Client: The target is a winged helix-turn-helix domain-containing protein from Burkholderiales.

Target sequence: MSNPISPDKMAALIEVRDLFPGLDSKSQCSRVLEFLQRGFMLSTFEGSRHLDVYHCPARILQLRAAGHNIITHWVTVETESGNPHRVGNYLLMRGEVQHAA

Starting nanobody: QVQLQESGGGLVQAGGSLRLSCAASGTTLSTSDSGWYRQAPGKERELVAGIDTDGDTAYADSVKGRFTISRDNAKNTVYLQMNSLKPEDTAVYYCAVTDYDGRSPAFFEEYWGQGTQVTVSS

In silico complex, binder last:
């Protein structure tokens, strides 16, 4: 069970999903990137549930390869079984990652 | 206990080639994402190449056409073939693996090797 999502964040999730509706990894990366560019943090729960992105970390890897400065912020949540688990939360930083010369 | 052992680094002349290997134990690479990162002194660590569970690859622009990531699932090993090496490729190269929980795509762990030095002389 994910944490409550603000109305503004939910509206953005819905809009982004509709903007890039494909199932391929390029479409998934477009959804993730667009959502992050709007200034929201994206959890792996939100990615799978609302953006149709099954392996969000794989898409983040592809976006990092493309030069986007995305950081992972870990959050501990309780699953339905009551056991704690770490969930990745992603944030796009304004500065681009500088490539080594 | 997950362990990643990098090998294949060393000193090479510009224009030369090296092949890095990352042998994994305690995790199964066929169901993981794998990547190579590098860090030069005074620089931030950067992704060089990645391969996901489906075999889809991604490369940093600075290495496209020169580096190739591949995975041998039978040997549980991921490789980075580095051709046409430049002094700018000098860095410590790290293997990293994203290990997914089979019950939920939301849960994953990240594991890192200790790194292998690549030095490219002009």

Consultant: All structures and binding effects here are computed predictions, which only experiments could confirm.

Client: Numbering sequentially along each chain, the first candidate makes the binder edits D52->E in CDR2 and F108->D in CDR3. What happens?

Consultant: Predicted affinity falls sharply, and no reliable binding pose emerges. Originally, D52 forms a salt bridge with target R59, while F108 lies against target T44, P57, W74 and G88. A charged aspartate probably suits that largely nonpolar patch poorly, though the longer side chain at 52 may also contribute.

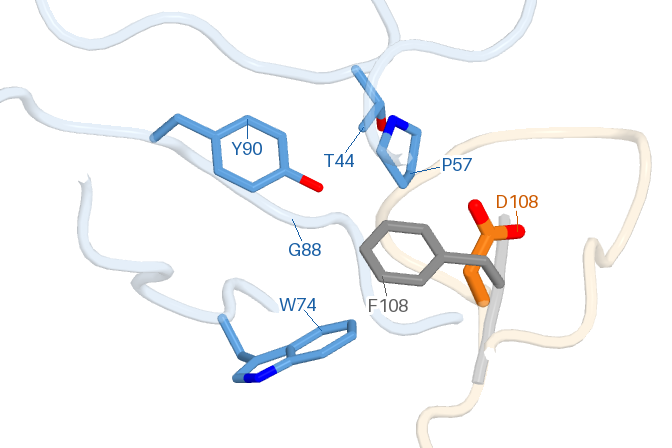
F108->D is laid onto the earlier pose near target T44, P57, W74 and G88, with the old side chain gray, the new one orange and target residues blue. These views use one predicted model apiece and draw its polar contacts as dashes; some don't hold up in repeat predictions, and the text doesn't count them.

Client: What about R103->G in CDR3?

Consultant: The predicted effect is neutral, so the starting sequence remains the working design. R103 only grazes target H85, and glycine makes no lasting contact. Elsewhere, gains at target T72 and Y90 may offset losses at target H55, A58 and T44.

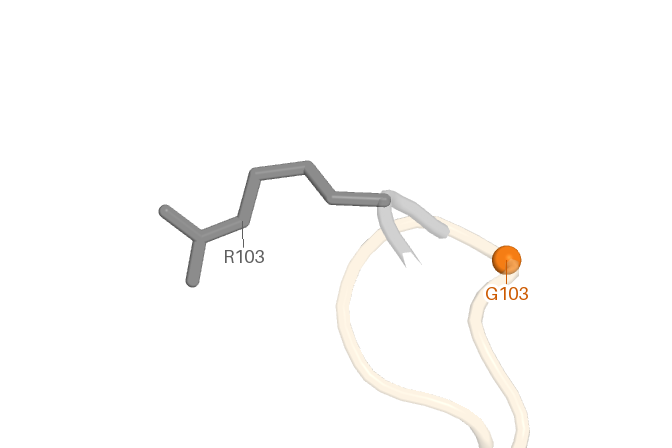
R103->G is shown with the old binder laid onto the new pose and no target residue close enough to draw.

Client: And Y100->Q with F107->Y, both in CDR3?

Consultant: The predicted effect is strongly negative, with no dependable pose. Y100 rests against target H55 and P57 and hydrogen-bonds to the backbone of target A58, while F107 meets target F45, T79, H85 and V87. Glutamine removes a ring and tyrosine adds a hydroxyl, but this pair cannot separate their effects.

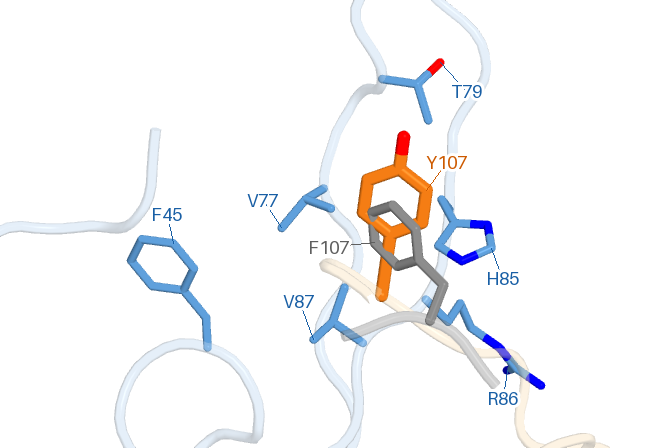
F107->Y is shown near target F45, T79, H85 and V87.

Client: How do Y100->I and S104->T fare in the same loop?

Consultant: Predicted affinity falls steeply, and the binder's placement becomes uncertain. Isoleucine is hydrophobic but lacks the flat ring and hydroxyl that Y100 offers target H55, P57 and A58. S104 only brushes target F45, although a branched threonine could also disturb the loop.

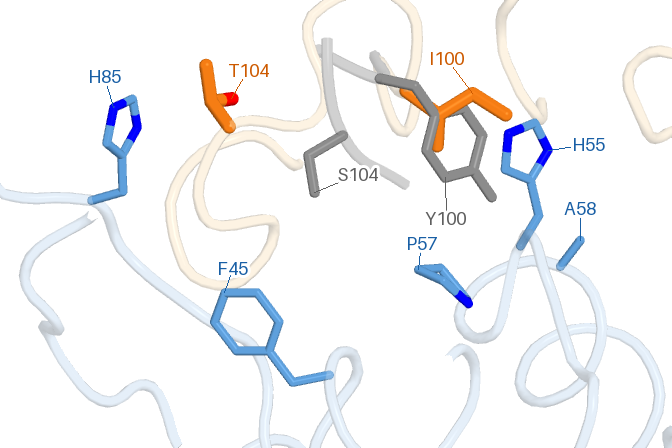
Y100->I and S104->T are laid onto the earlier pose near target F45, H55, P57 and A58.

Client: Suppose Y100->E comes with A106->T, also in CDR3?

Consultant: There is a large fall in predicted affinity, without a trustworthy pose. A106 sits against target T44 and F45, with its backbone hydrogen-bonded to T44. Threonine might distort that arrangement, while glutamate puts a charge where Y100 covers target P57. Either could be costly.

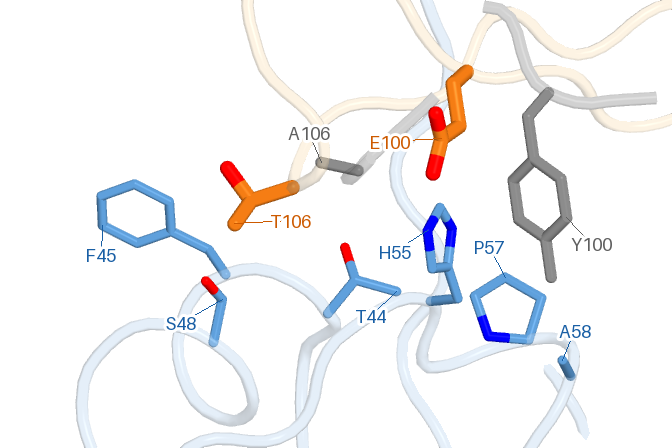
A106->T and Y100->E appear with target T44, F45, H55, P57 and A58.

Client: What comes of D33->F in CDR1 plus Y100->H?

Consultant: The predicted effect is again strongly negative, and the pose is unresolved. D33 touches target A58 and hydrogen-bonds to its backbone, which a phenylalanine side chain cannot do. Histidine is smaller and more polar than Y100, so both edits may upset the same patch.

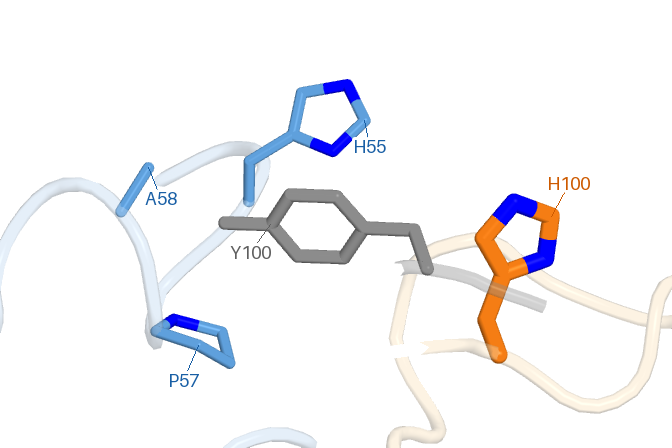
Y100->H is shown beside target H55, P57 and A58.

Client: And D52->S together with P105->N in CDR3?

Consultant: Predicted affinity falls a long way, leaving no convincing pose. Serine cannot keep the salt bridge to target R59, and asparagine replaces the proline ring that leans on target Y54. Their shares of the loss are unknown.

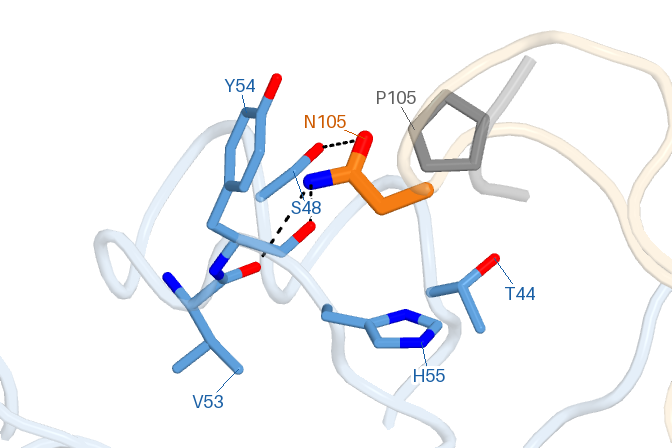
P105->N appears among target T44, S48, V53, Y54 and H55.

Client: What does P105->A do alone?

Consultant: It has a large negative predicted effect, with no reliable pose. Proline both touches target Y54 and restricts the binder's backbone, so a plausible inference is that it holds CDR3 in a shape that fits the target.

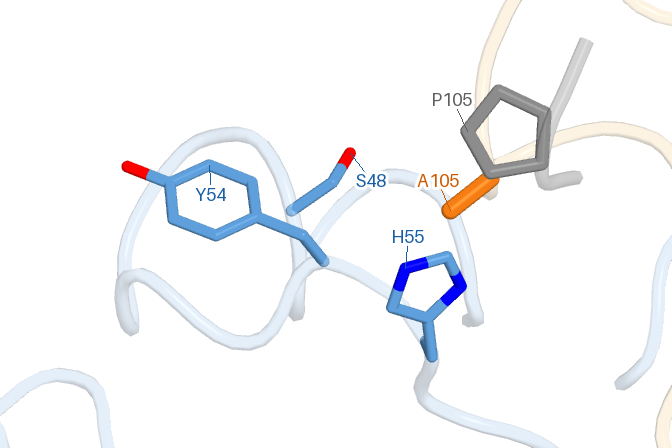
P105->A is shown with target S48, Y54 and H55.

Client: How about G50->L and Y59->L in CDR2?

Consultant: Predicted affinity falls, though less severely, and the pose is uncertain. G50 only skims target L61, as Y59 does target A65, so lost contacts explain little. Leucine may be too bulky for the space at 50. The working design is still the starting sequence.

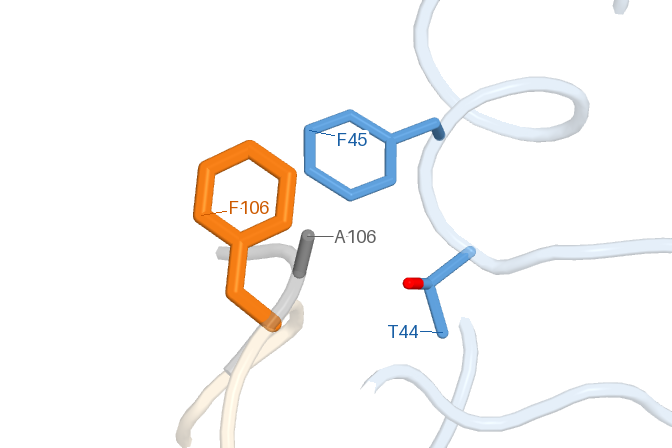
A106->F is shown beside target T44 and F45.

Client: That aside, what happens with Y100->T and A106->F in CDR3?

Consultant: The predicted effect is heavily negative, and no clear pose forms. Threonine is probably too short to replace Y100 against target H55 and P57, and a rigid phenyl ring at 106 may crowd target T44 and F45. Every Y100 replacement so far comes with another edit, so the case for tyrosine is suggestive.

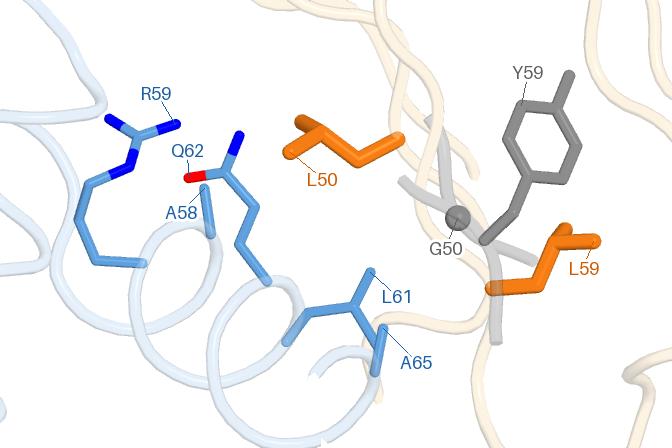
G50->L and Y59->L appear near target L61, Q62 and A65.

Client: What about A106->L with F107->Y?

Consultant: Predicted affinity rises, and this candidate becomes the working design. L106 keeps the backbone hydrogen bond to target T44 and the packing against T44 and F45, where its flexible hydrophobic side chain may fit more fully. Y107 holds target F45 and H85 but lets go of T79 and V87.

Elsewhere, binder E44 gains a hydrogen bond to target N69, P105 reaches target H55, and F108 reaches target T72. Meanwhile, D33 loses its hold on target A58 and D52 its salt bridge. Neither edit can take sole credit, but tyrosine at 107 is acceptable here, which casts more suspicion on Y100->Q in the earlier pair.

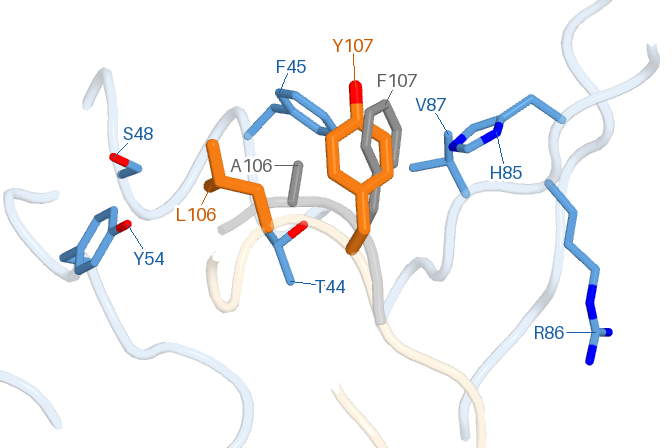
F107->Y and A106->L are shown with target T44, F45, H85 and V87.

Client: On that design, what follows from binder A58->F in CDR2 and G102->S in CDR3?

Consultant: The predicted effect is positive, and both edits carry forward. The alanine only grazes target Q62 and A65, whereas F58 settles against target L61 and Q62, plausibly covering exposed helix surface. Position 102 has no stable contact before or after, so F58 is the likelier contributor, though it is not isolated.

The D52 salt bridge to target R59 returns, as does the packing of D33 against target A58 and Y107 against target V87. P105 leaves target Y54 and H55, which fits the idea that it matters mainly for loop shape.

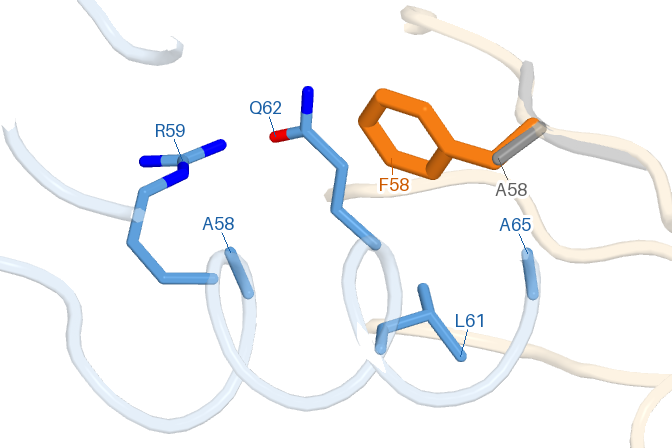
Binder A58->F is shown near target L61, Q62 and A65.

Client: And S104->N in CDR3?

Consultant: Predicted affinity rises, so N104 joins the working design. Serine has no persistent contact here, while asparagine lightly touches target F45, and L106 now also reaches target S48. The direct contact is too slight to explain much, but the loop may sit more favorably.

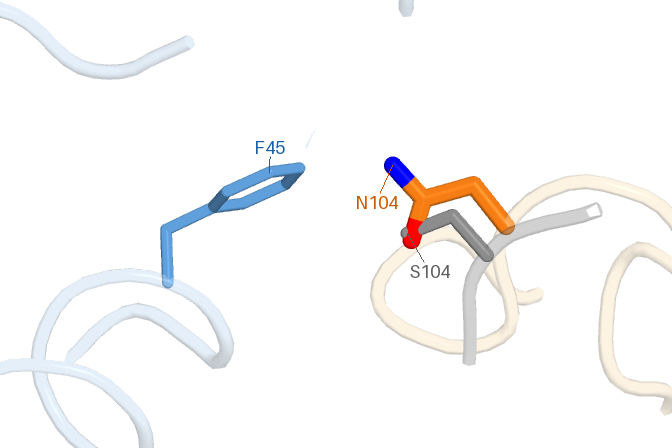
S104->N appears beside target F45.

Client: What does Y107->H do?

Consultant: Predicted affinity falls sharply, and the binder has no dependable placement. Y107 nestles against target F45, H85 and V87. Histidine's smaller, more polar ring probably covers that partly hydrophobic surface less well.

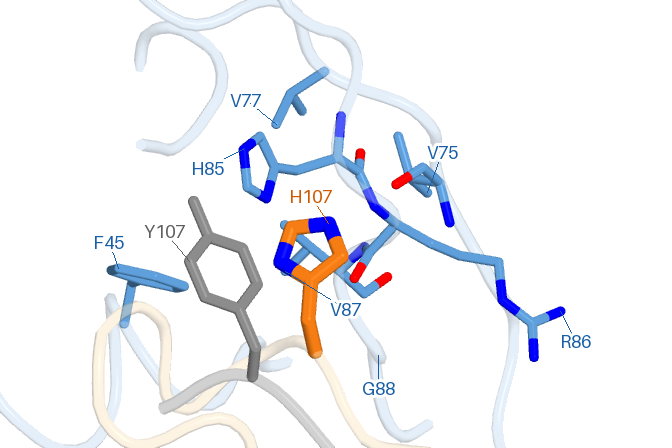
Y107->H is laid onto the earlier pose near target F45, H85, R86 and V87.

Client: And Y107->R?

Consultant: The predicted effect is negative. Arginine retains the contact with target F45 but loses H85 and V87. Its long aliphatic stem may stand in for part of the ring, which could explain why it costs less than histidine.

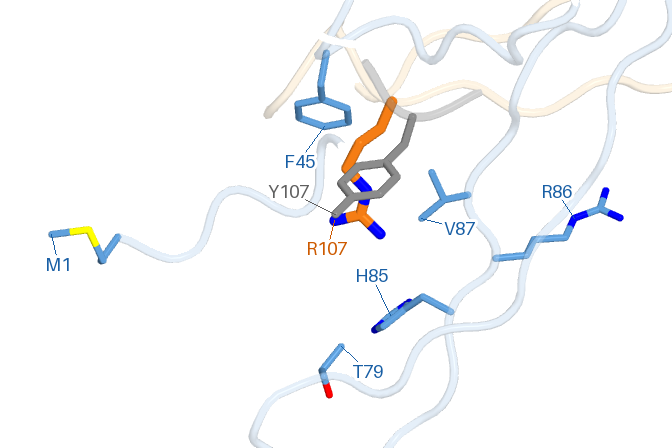
Y107->R is shown with target F45, T79, H85, R86 and V87.

Client: How does I51->V in CDR2 fare with Y107->N?

Consultant: Predicted affinity falls steeply. Either residue at 51 only brushes target L61, but N107 gives up target F45, H85 and V87 for a glancing touch on T44. That lost packing is the likelier cause, in line with the single edits at 107.

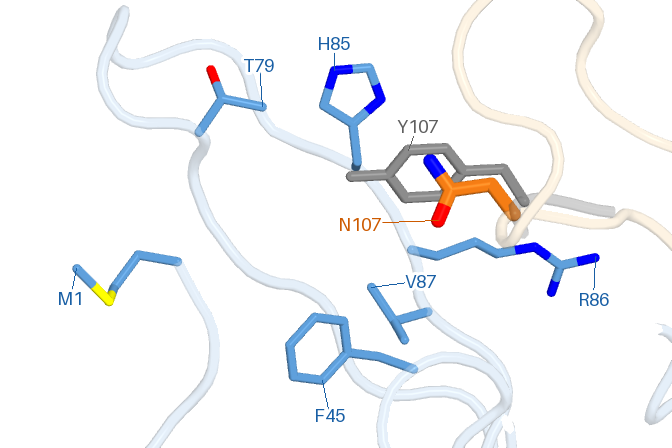
Y107->N appears near target F45, T79, H85, R86 and V87.

Client: What about Y59->W in CDR2?

Consultant: Predicted affinity is essentially unchanged, so Y59 stays. Both rings make only marginal contact with target A65, and the added bulk finds no new partner.

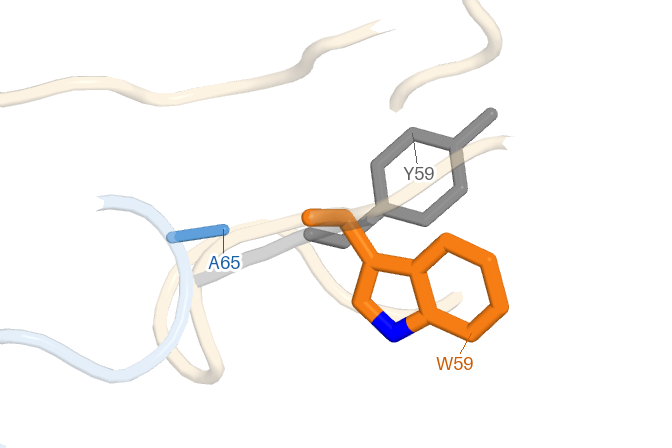
Y59->W is shown beside target A65.

Client: And S34->N in CDR1?

Consultant: The predicted effect is neutral, and the working design keeps S34. Serine and asparagine alike only skim target L61, so the edit appears to add nothing to the interface.

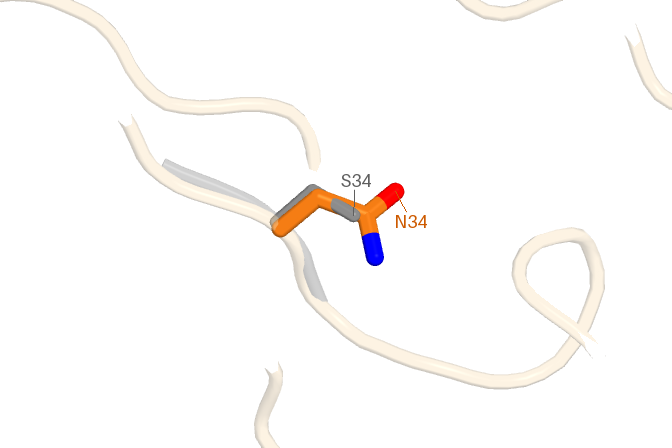
S34->N is shown with no target residue close enough to draw.

Client: Which design comes out best overall?

Consultant: It is the binder carrying A58->F, G102->S, S104->N, A106->L and F107->Y. Its predicted affinity is far above that of the start, and its interface is modelled with confidence.

Final sequence: QVQLQESGGGLVQAGGSLRLSCAASGTTLSTSDSGWYRQAPGKERELVAGIDTDGDTFYADSVKGRFTISRDNAKNTVYLQMNSLKPEDTAVYYCAVTDYDSRNPLYFEEYWGQGTQVTVSS

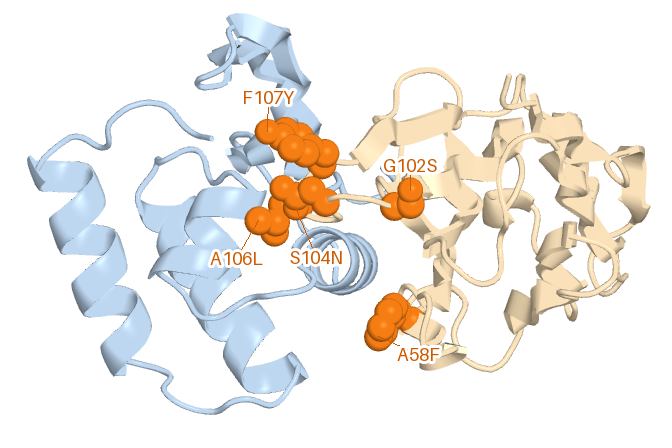
The whole final complex shows the target in pale blue and the binder in pale orange, with side chains that differ from the start as orange spheres.

Client: So what does this target want from a binder?

Consultant: The predictions favor a hydrophobic and aromatic stretch in CDR3. Leucine at 106 covers target T44, F45 and S48 while its backbone bonds to T44. A six-membered aromatic ring at 107 meets target F45, H85 and V87, and F108 lies among target T44, P57, T72, W74, G88 and Y90. Binder T98 and Y100 cover target P57, with P105 probably shaping the loop. Outside CDR3, binder F58 and framework L47 supply nonpolar bulk along the target helix around L61.

Polar partners complete the modelled interface. Binder D52 and E109 form salt bridges with target R59 and R86, respectively, while binder Y37, E44 and E110 hydrogen-bond to target R64, N69 and T72.

The predictions argue against alanine at 105 and against small polar or charged residues at 107. Less certainly, because the edits are paired, they disfavor a charge at 108 or replacing Y100. The substitutions made alone at binder positions 34, 59 and 103, which scarcely reach the target, bring no predicted gain.